The target was a bacterial MmcQ-like protein, with this sequence: MTKRQLINYCLEHYDCILDYPFDEVTAVMKLTANQKMFALIAERNESVYINLKCNPDEALILRDQFGCITEGYHMNKKHWNTVIQDGDVPFELVQTMMDNSYDLVKPKMKK

The starting nanobody, numbered sequentially like the target, was: EVQLVESGGGLVQAGGSLRLSCVASGIILSINVMAWYRQPPGNERDWVATIIGERTTYADSVKGRFTVSRDNAKNTLYLQMNSLEPEDTATYYCWDYKNRIWGQGTLVTVSS

The two are predicted to dock like this:
Amino acid sequence: MTKRQLINYCLEHYDCILDYPFDEVTAVMKLTANQKMFALIAERNESVYINLKCNPDEALILRDQFGCITEGYHMNKKHWNTVIQDGDVPFELVQTMMDNSYDLVKPKMKK
Amino acid sequence: EVQLVESGGGLVQAGGSLRLSCVASGIILSINVMAWYRQPPGNERDWVATIIGERTTYADSVKGRFTVSRDNAKNTLYLQMNSLEPEDTATYYCWDYKNRIWGQGTLVTVSS
Repeated sequence: MTKRQLINYCLEHYDCILDYPFDEVTAVMKLTANQKMFALIAERNESVYINLKCNPDEALILRDQFGCITEGYHMNKKHWNTVIQDGDVPFELVQTMMDNSYDLVKPKMKK
Repeated sequence: EVQLVESGGGLVQAGGSLRLSCVASGIILSINVMAWYRQPPGNERDWVATIIGERTTYADSVKGRFTVSRDNAKNTLYLQMNSLEPEDTATYYCWDYKNRIWGQGTLVTVSS
């Protein structure tokens, strides 16, 4: 998927806004409710990548199994993964990781 | 050497429930990324659910009706299917993302 496609997917499926807090090209998807980042979408070496929050134990499992999933680039390495969009990871898994990141960042309110 | 064996499929009436099992050998389910897929008759395989560690994610079409769980002692992945509909009729497969291995599948038929 392209950078624009990932951005559009997030805007369609999550209650979030698009922001560019660091530069003109690094897209940050923030929850409307608390303004916290759950996804960062950018390009490196002509490849699109997405940074997503993850539980540390689950992050290690993902990194062990997929070469395109690494420690979060410029982020807390325990809690963030970088997923490179090289076509080796099915989009269904990327969807799972986006859902998980969103859930981890949203306010923990019972009810 | 990696083997996945699905079971628990059968004929069930709409509104009913089934629990599918996927017994694994040659891998440890708790440290692998696993999924359930299904293939309706005459169609391609569709994603149903994914489990990463203790976290599960579901396709919109099954969310709220299906639940994935895992028994680490038995190295077995489960799919609990409730409120079944005729559209859930398919051969169900478990999938190991790392080794790219499918099981043989188990047929679920939901009659109206």

Every structure and effect described here was computed from a model of the complex rather than measured.

## Candidate 1: K98E and R100H

Two basic residues in the binder's CDR3 were replaced, by K98E and R100H. Their original contacts were unknown, because the starting nanobody could not be placed reliably on the target. The pair was predicted to impair binding and was dropped. Placement remained uncertain, so no contacts explained the loss.

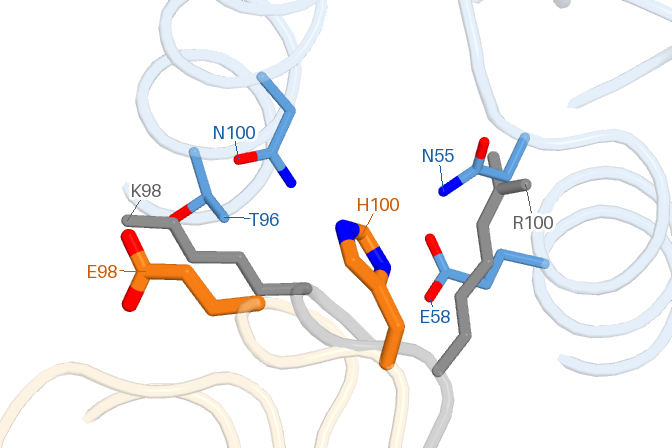
K98E and R100H near target Glu58, Thr96 and Asn100, with the old binder laid onto the new pose (old side chains gray, new ones orange, target residues blue). Each close-up shows one of several predicted models, with close polar atoms joined by dashes; the discussion ignores those that don't recur across predictions.

## Candidate 2: T50M and Y97F

T50M lengthened a CDR2 side chain and Y97F removed a hydroxyl in CDR3, both at positions without known partners. Predicted affinity rose, and this became the working design. The binder now had a defined position, with Met50 against target Glu92, Leu93 and Thr96, and Phe97 against target Phe66 and Pro90. Both changes probably suited these partly nonpolar surfaces, though their contributions could not be separated.

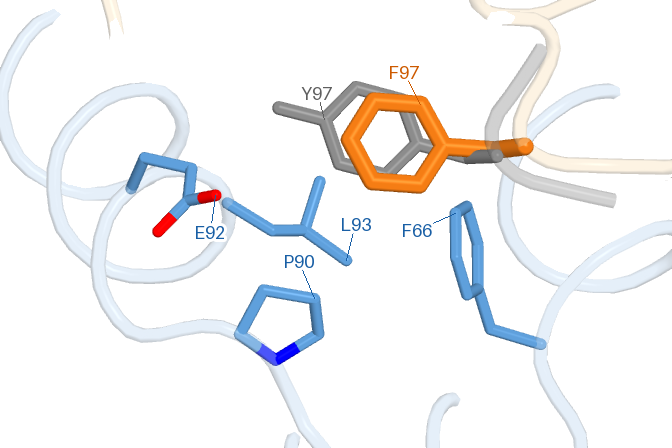
Y97F beside target Phe66, Pro90, Glu92 and Leu93.

## Candidate 3: R55A and F97I

R55A shortened an arginine that formed a salt bridge with target Glu58 and touched Asn100, while F97I replaced the ring on target Phe66 and Pro90. The candidate underperformed in silico and was set aside. It had no dependable placement, plausibly because a charge pair and an aromatic contact were removed together.

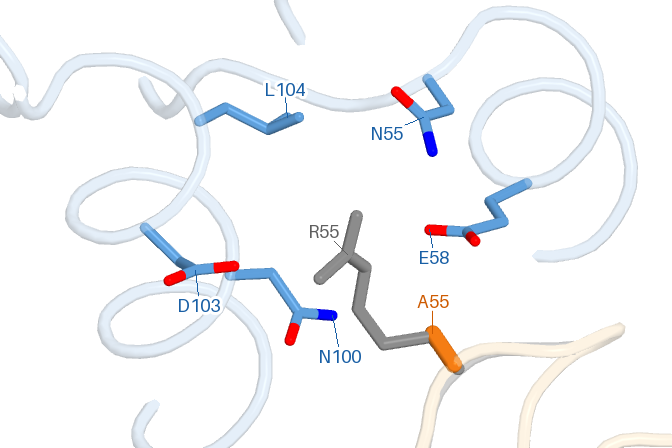
R55A laid onto the earlier design's pose, near target Glu58, Asn100 and Asp103.

## Candidate 4: I28T, G53Q and T57N

I28T changed a CDR1 residue with no lasting target contact. In CDR2, G53Q replaced a glycine that grazed target Ile61, and T57N a threonine resting on target Thr96 and Asp99. Predicted affinity rose sharply, and all three entered the working design.

The binder's Gln53 now lay against target Ile61, its Asn57 hydrogen-bonded to target Thr96 and Asp99, and its Thr28 remained unengaged. The added packing and hydrogen bonds probably explained the gain, although no change was tested alone.

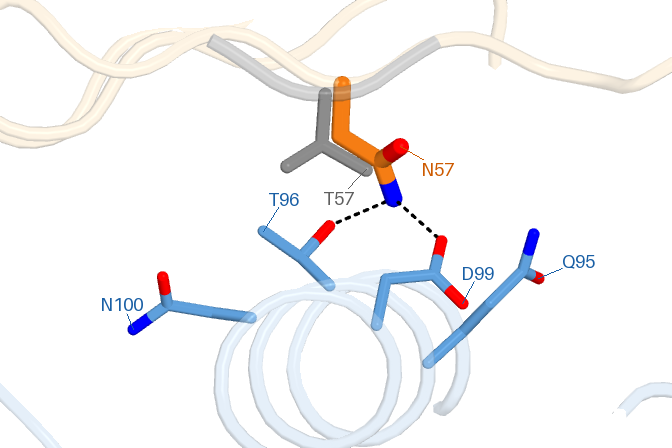
T57N with target Gln95, Thr96, Asp99 and Asn100.

## Candidate 5: V33F and M50A

V33F enlarged a CDR1 valine that touched target Phe66 and made a backbone hydrogen bond to Gln65. M50A cut back the methionine on target Glu92, Leu93 and Thr96. Together they were computed to be strongly unfavorable and were discarded. No clear binding position remained; the ring may have crowded one site while alanine left a gap at the other.

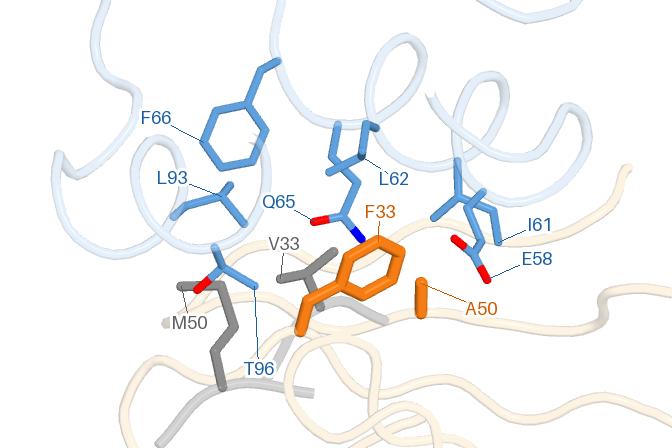
V33F and M50A among target Gln65, Phe66, Leu93 and Thr96.

## Candidate 6: M50T and F97E

M50T restored threonine where methionine met target Glu92, Leu93 and Thr96, and F97E put an acid in place of the ring on target Phe66 and Pro90. By the model, this candidate was far less likely to bind, and the working design stood. Its orientation was unresolved. Burying a charge against nonpolar residues is costly, which probably compounded the loss of methionine's reach.

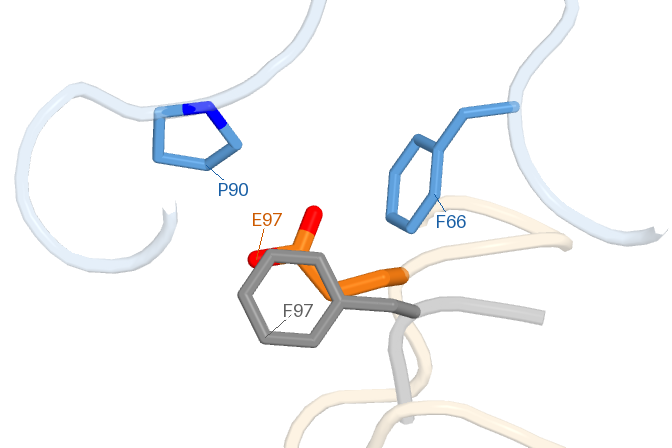
F97E next to target Phe66 and Pro90.

## Candidate 7: V33L and F97Y

V33L and F97Y modestly enlarged two residues touching target Phe66. The valine also bonded through its backbone to target Gln65, and the phenylalanine met target Pro90. Predicted affinity fell steeply, so neither was kept.

The binder's Tyr97 retained the ring's contacts, Leu33 touched target Phe66 and Leu93, and binder Ile52 reached target Ile61, but the backbone hydrogen bond disappeared. Leucine may have displaced the loop, or the tyrosine hydroxyl may have been poorly accommodated.

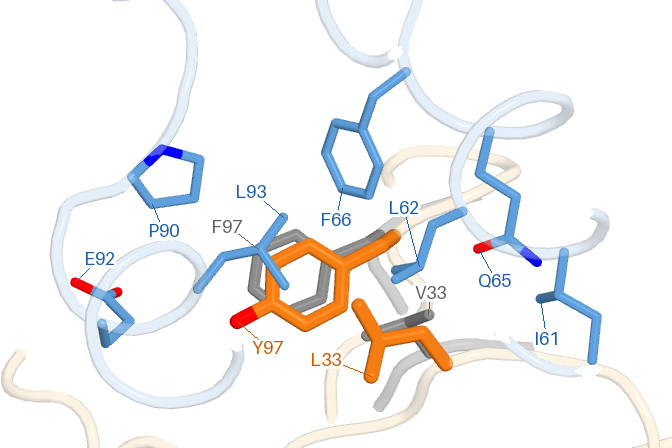
V33L and F97Y with target Gln65, Phe66, Pro90 and Leu93.

## Candidate 8: N32K and F97N

N32K added a charge where asparagine brushed target Gln65, and F97N exchanged the ring on target Phe66 and Pro90 for a small amide. The pair was predicted to impair binding severely and was rejected. The binder could no longer be positioned with confidence, perhaps because asparagine covered that hydrophobic patch poorly.

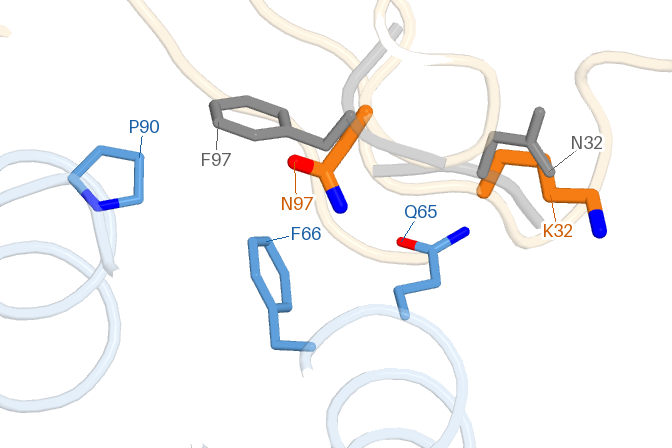
N32K and F97N near target Gln65, Phe66 and Pro90.

## Candidate 9: M50T and N57R

M50T shortened the side chain lying on target Glu92, Leu93 and Thr96, while N57R replaced the hydrogen-bond partner of target Thr96 and Asp99. This candidate underperformed badly in silico and went no further. It yielded no trustworthy arrangement. Although arginine can pair with aspartate, it may have been too long here, and methionine's packing was probably missed too.

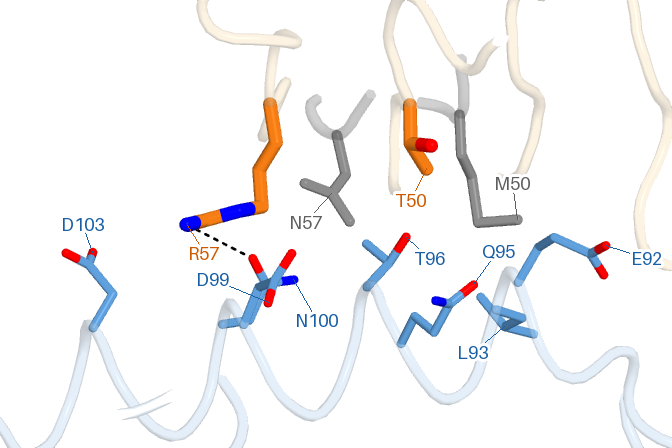
M50T and N57R among target Glu92, Leu93, Thr96 and Asp99.

## Candidate 10: R55K, N57I and Y58F

R55K replaced an arginine that paired with target Glu58 and hydrogen-bonded to Asn100 and the Thr96 backbone. N57I removed the amide bonded to target Thr96 and Asp99, and Y58F altered a tyrosine skimming target Gln95. Predicted affinity fell a long way, leaving the working design unchanged. The complex became ill-defined, probably because lysine offers fewer hydrogen-bonding directions than arginine and isoleucine's side chain offers none.

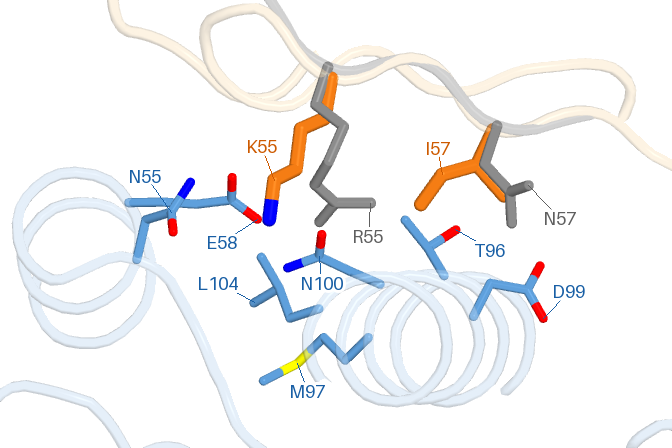
R55K and N57I laid onto the earlier design's pose, near target Glu58, Thr96, Asp99 and Asn100.

## Candidate 11: I52Y and K98Y

I52Y replaced an isoleucine nestled against target Glu58 and Leu62. K98Y replaced a lysine that formed a salt bridge with target Asp64 and lay along Gln65. The combination was computed to be highly unfavorable and was abandoned. Its contacts could not be read reliably, but crowding by the first tyrosine and loss of the charge pair were both plausible causes.

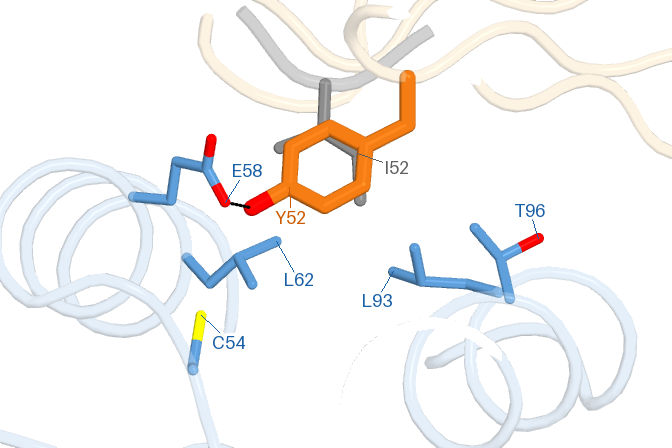
I52Y beside target Glu58, Leu62, Leu93 and Thr96.

## Candidate 12: R55M, Y58L and F97L

R55M removed the charged group linking target Glu58, Thr96 and Asn100. Y58L replaced a ring at the edge of target Gln95, and F97L the ring on target Phe66 and Pro90. The candidate was less likely to bind, by the model, and was not retained.

The binder's Met55 still touched arginine's partners, its Leu58 had no steady contact, and its Leu97 reached only target Phe66. New backbone hydrogen bonds to target Glu58, and a salt bridge from binder Lys63 to target Asp99, apparently did not make up for the lost interactions.

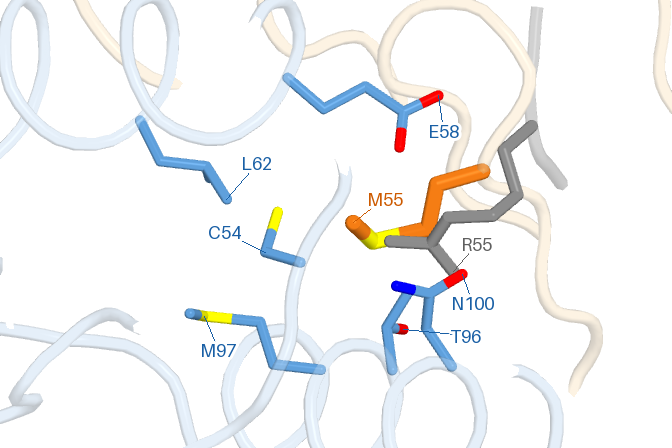
R55M with target Glu58, Leu62, Thr96 and Asn100.

## Candidate 13: V33N and K98D

V33N put a polar residue where valine met target Phe66 and Gln65, and K98D reversed the charge paired with target Asp64. A large fall in predicted affinity ruled the pair out. No settled binding position emerged. Aspartate probably repelled target Asp64, while the amide may have suited the aromatic surface poorly.

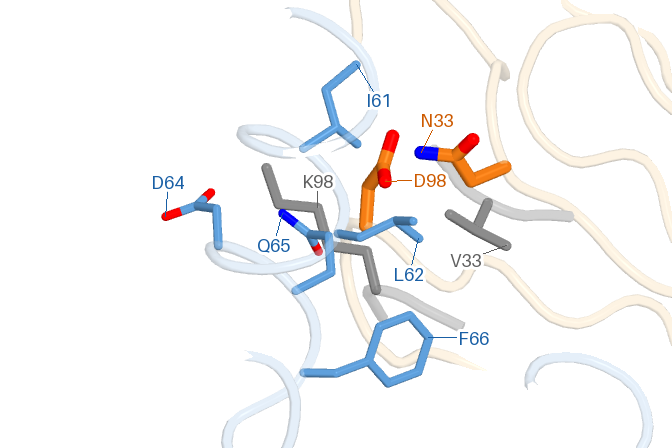
V33N and K98D near target Asp64, Gln65 and Phe66.

## Candidate 14: I52L and R55K

I52L shifted the branch of the side chain touching target Glu58 and Leu62, and R55K preserved the positive charge facing target Glu58, Thr96 and Asn100. These changes were predicted to impair binding greatly and were dropped. The binder's placement became uncertain, suggesting that shape or hydrogen-bond geometry mattered at one or both sites, beyond hydrophobicity and charge.

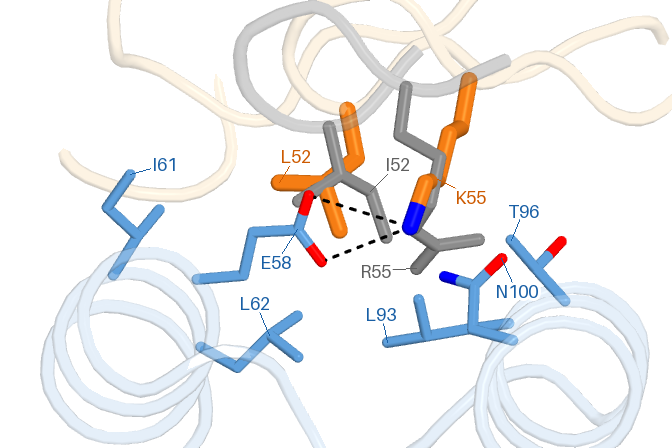
I52L and R55K among target Glu58, Leu62, Thr96 and Asn100.

## Candidate 15: N32R and F97N

N32R lengthened a residue in glancing contact with target Gln65, and F97N removed the ring from target Phe66 and Pro90. The candidate underperformed by a wide margin in silico and was discarded. The binder's Arg32 still only grazed target Gln65, and its Asn97 kept target Phe66 but lost Pro90. Reduced nonpolar packing probably outweighed a new contact between binder Gln53 and target Glu58.

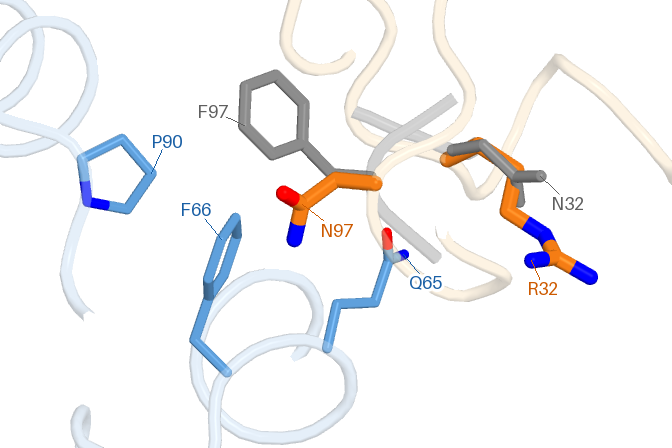
N32R and F97N beside target Gln65, Phe66 and Pro90.

## Candidate 16: Y58R and W95Y

Y58R replaced the tyrosine that lightly touched target Gln95, and W95Y a CDR3 tryptophan with no consistent target contact. This candidate outperformed the working design in silico and took its place. The arginine only brushed target Gln95 and the new tyrosine made no steady contact, so the interface did not explain the gain.

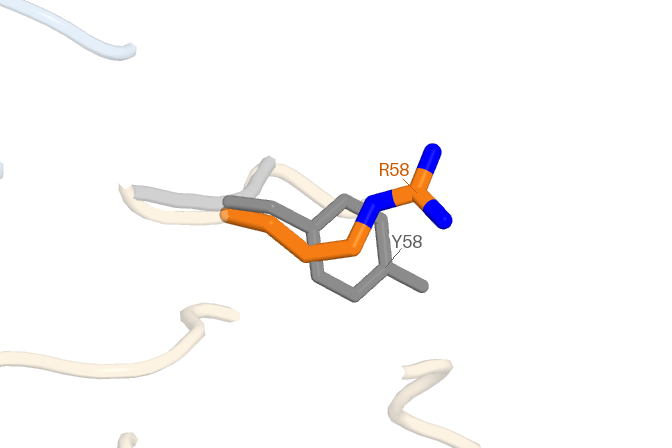
Y58R, with no target residue close enough to be drawn.

## Candidate 17: Q53H and F97A

Q53H changed the glutamine resting on target Ile61, and F97A reduced the side chain on target Phe66 and Pro90 to a methyl group. The pair was computed to be unfavorable and was not adopted. Histidine still met target Ile61, but alanine reached only Phe66, and binder Lys98 lost its salt bridge to target Asp64. These losses probably outweighed new packing of binder Ile52 on target Leu93 and binder Arg55 on target Glu58.

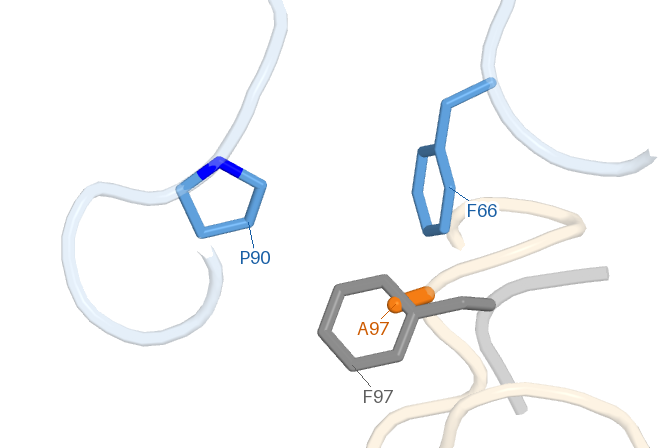
F97A next to target Phe66 and Pro90.

## The final design and what the target wants

Candidate 16 was the best overall, carrying I28T, T50M, G53Q, T57N, Y58R, W95Y and Y97F. Its predicted affinity was far above that of the start, though the modelled interface was only moderately certain.

Its sequence was: EVQLVESGGGLVQAGGSLRLSCVASGITLSINVMAWYRQPPGNERDWVAMIIQERTNRADSVKGRFTVSRDNAKNTLYLQMNSLEPEDTATYYCYDFKNRIWGQGTLVTVSS

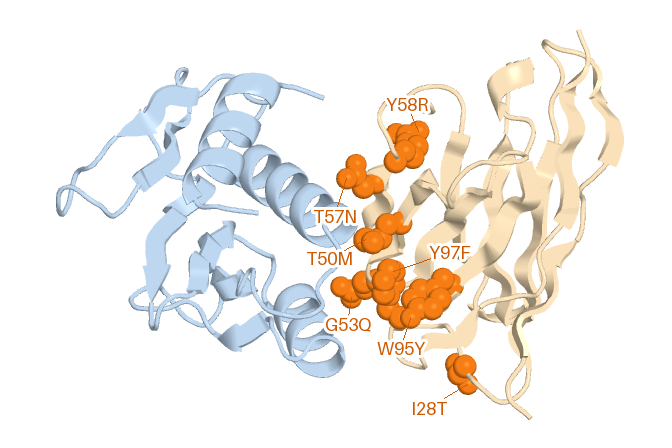
The final complex, with the target pale blue, the binder pale orange and the side chains that differ from the start as orange spheres.

The predictions favored well-fitted nonpolar side chains on the binder: Phe97 on target Phe66 and Pro90, Met50 across target Glu92, Leu93 and Thr96, Ile52 against target Glu58 and Leu62, and a compact Val33 beside target Phe66.

They also favored specific polar partners: Arg55 for target Glu58, Thr96 and Asn100, Asn57 for target Thr96 and Asp99, and Lys98 for target Asp64. The binder's Ile31 and Gln53 covered target Ile61, the backbone at positions 31 and 33 bonded to target Gln65, and framework Tyr37 and Trp47 met target Glu92.

The model disfavored smaller or more polar residues at binder position 97, shorter ones at 50, larger or polar ones at 33, and the replacements tried for Ile52, Arg55, Asn57 and Lys98, even conservative ones. Because every candidate combined changes, these preferences remain inferences from recurring patterns.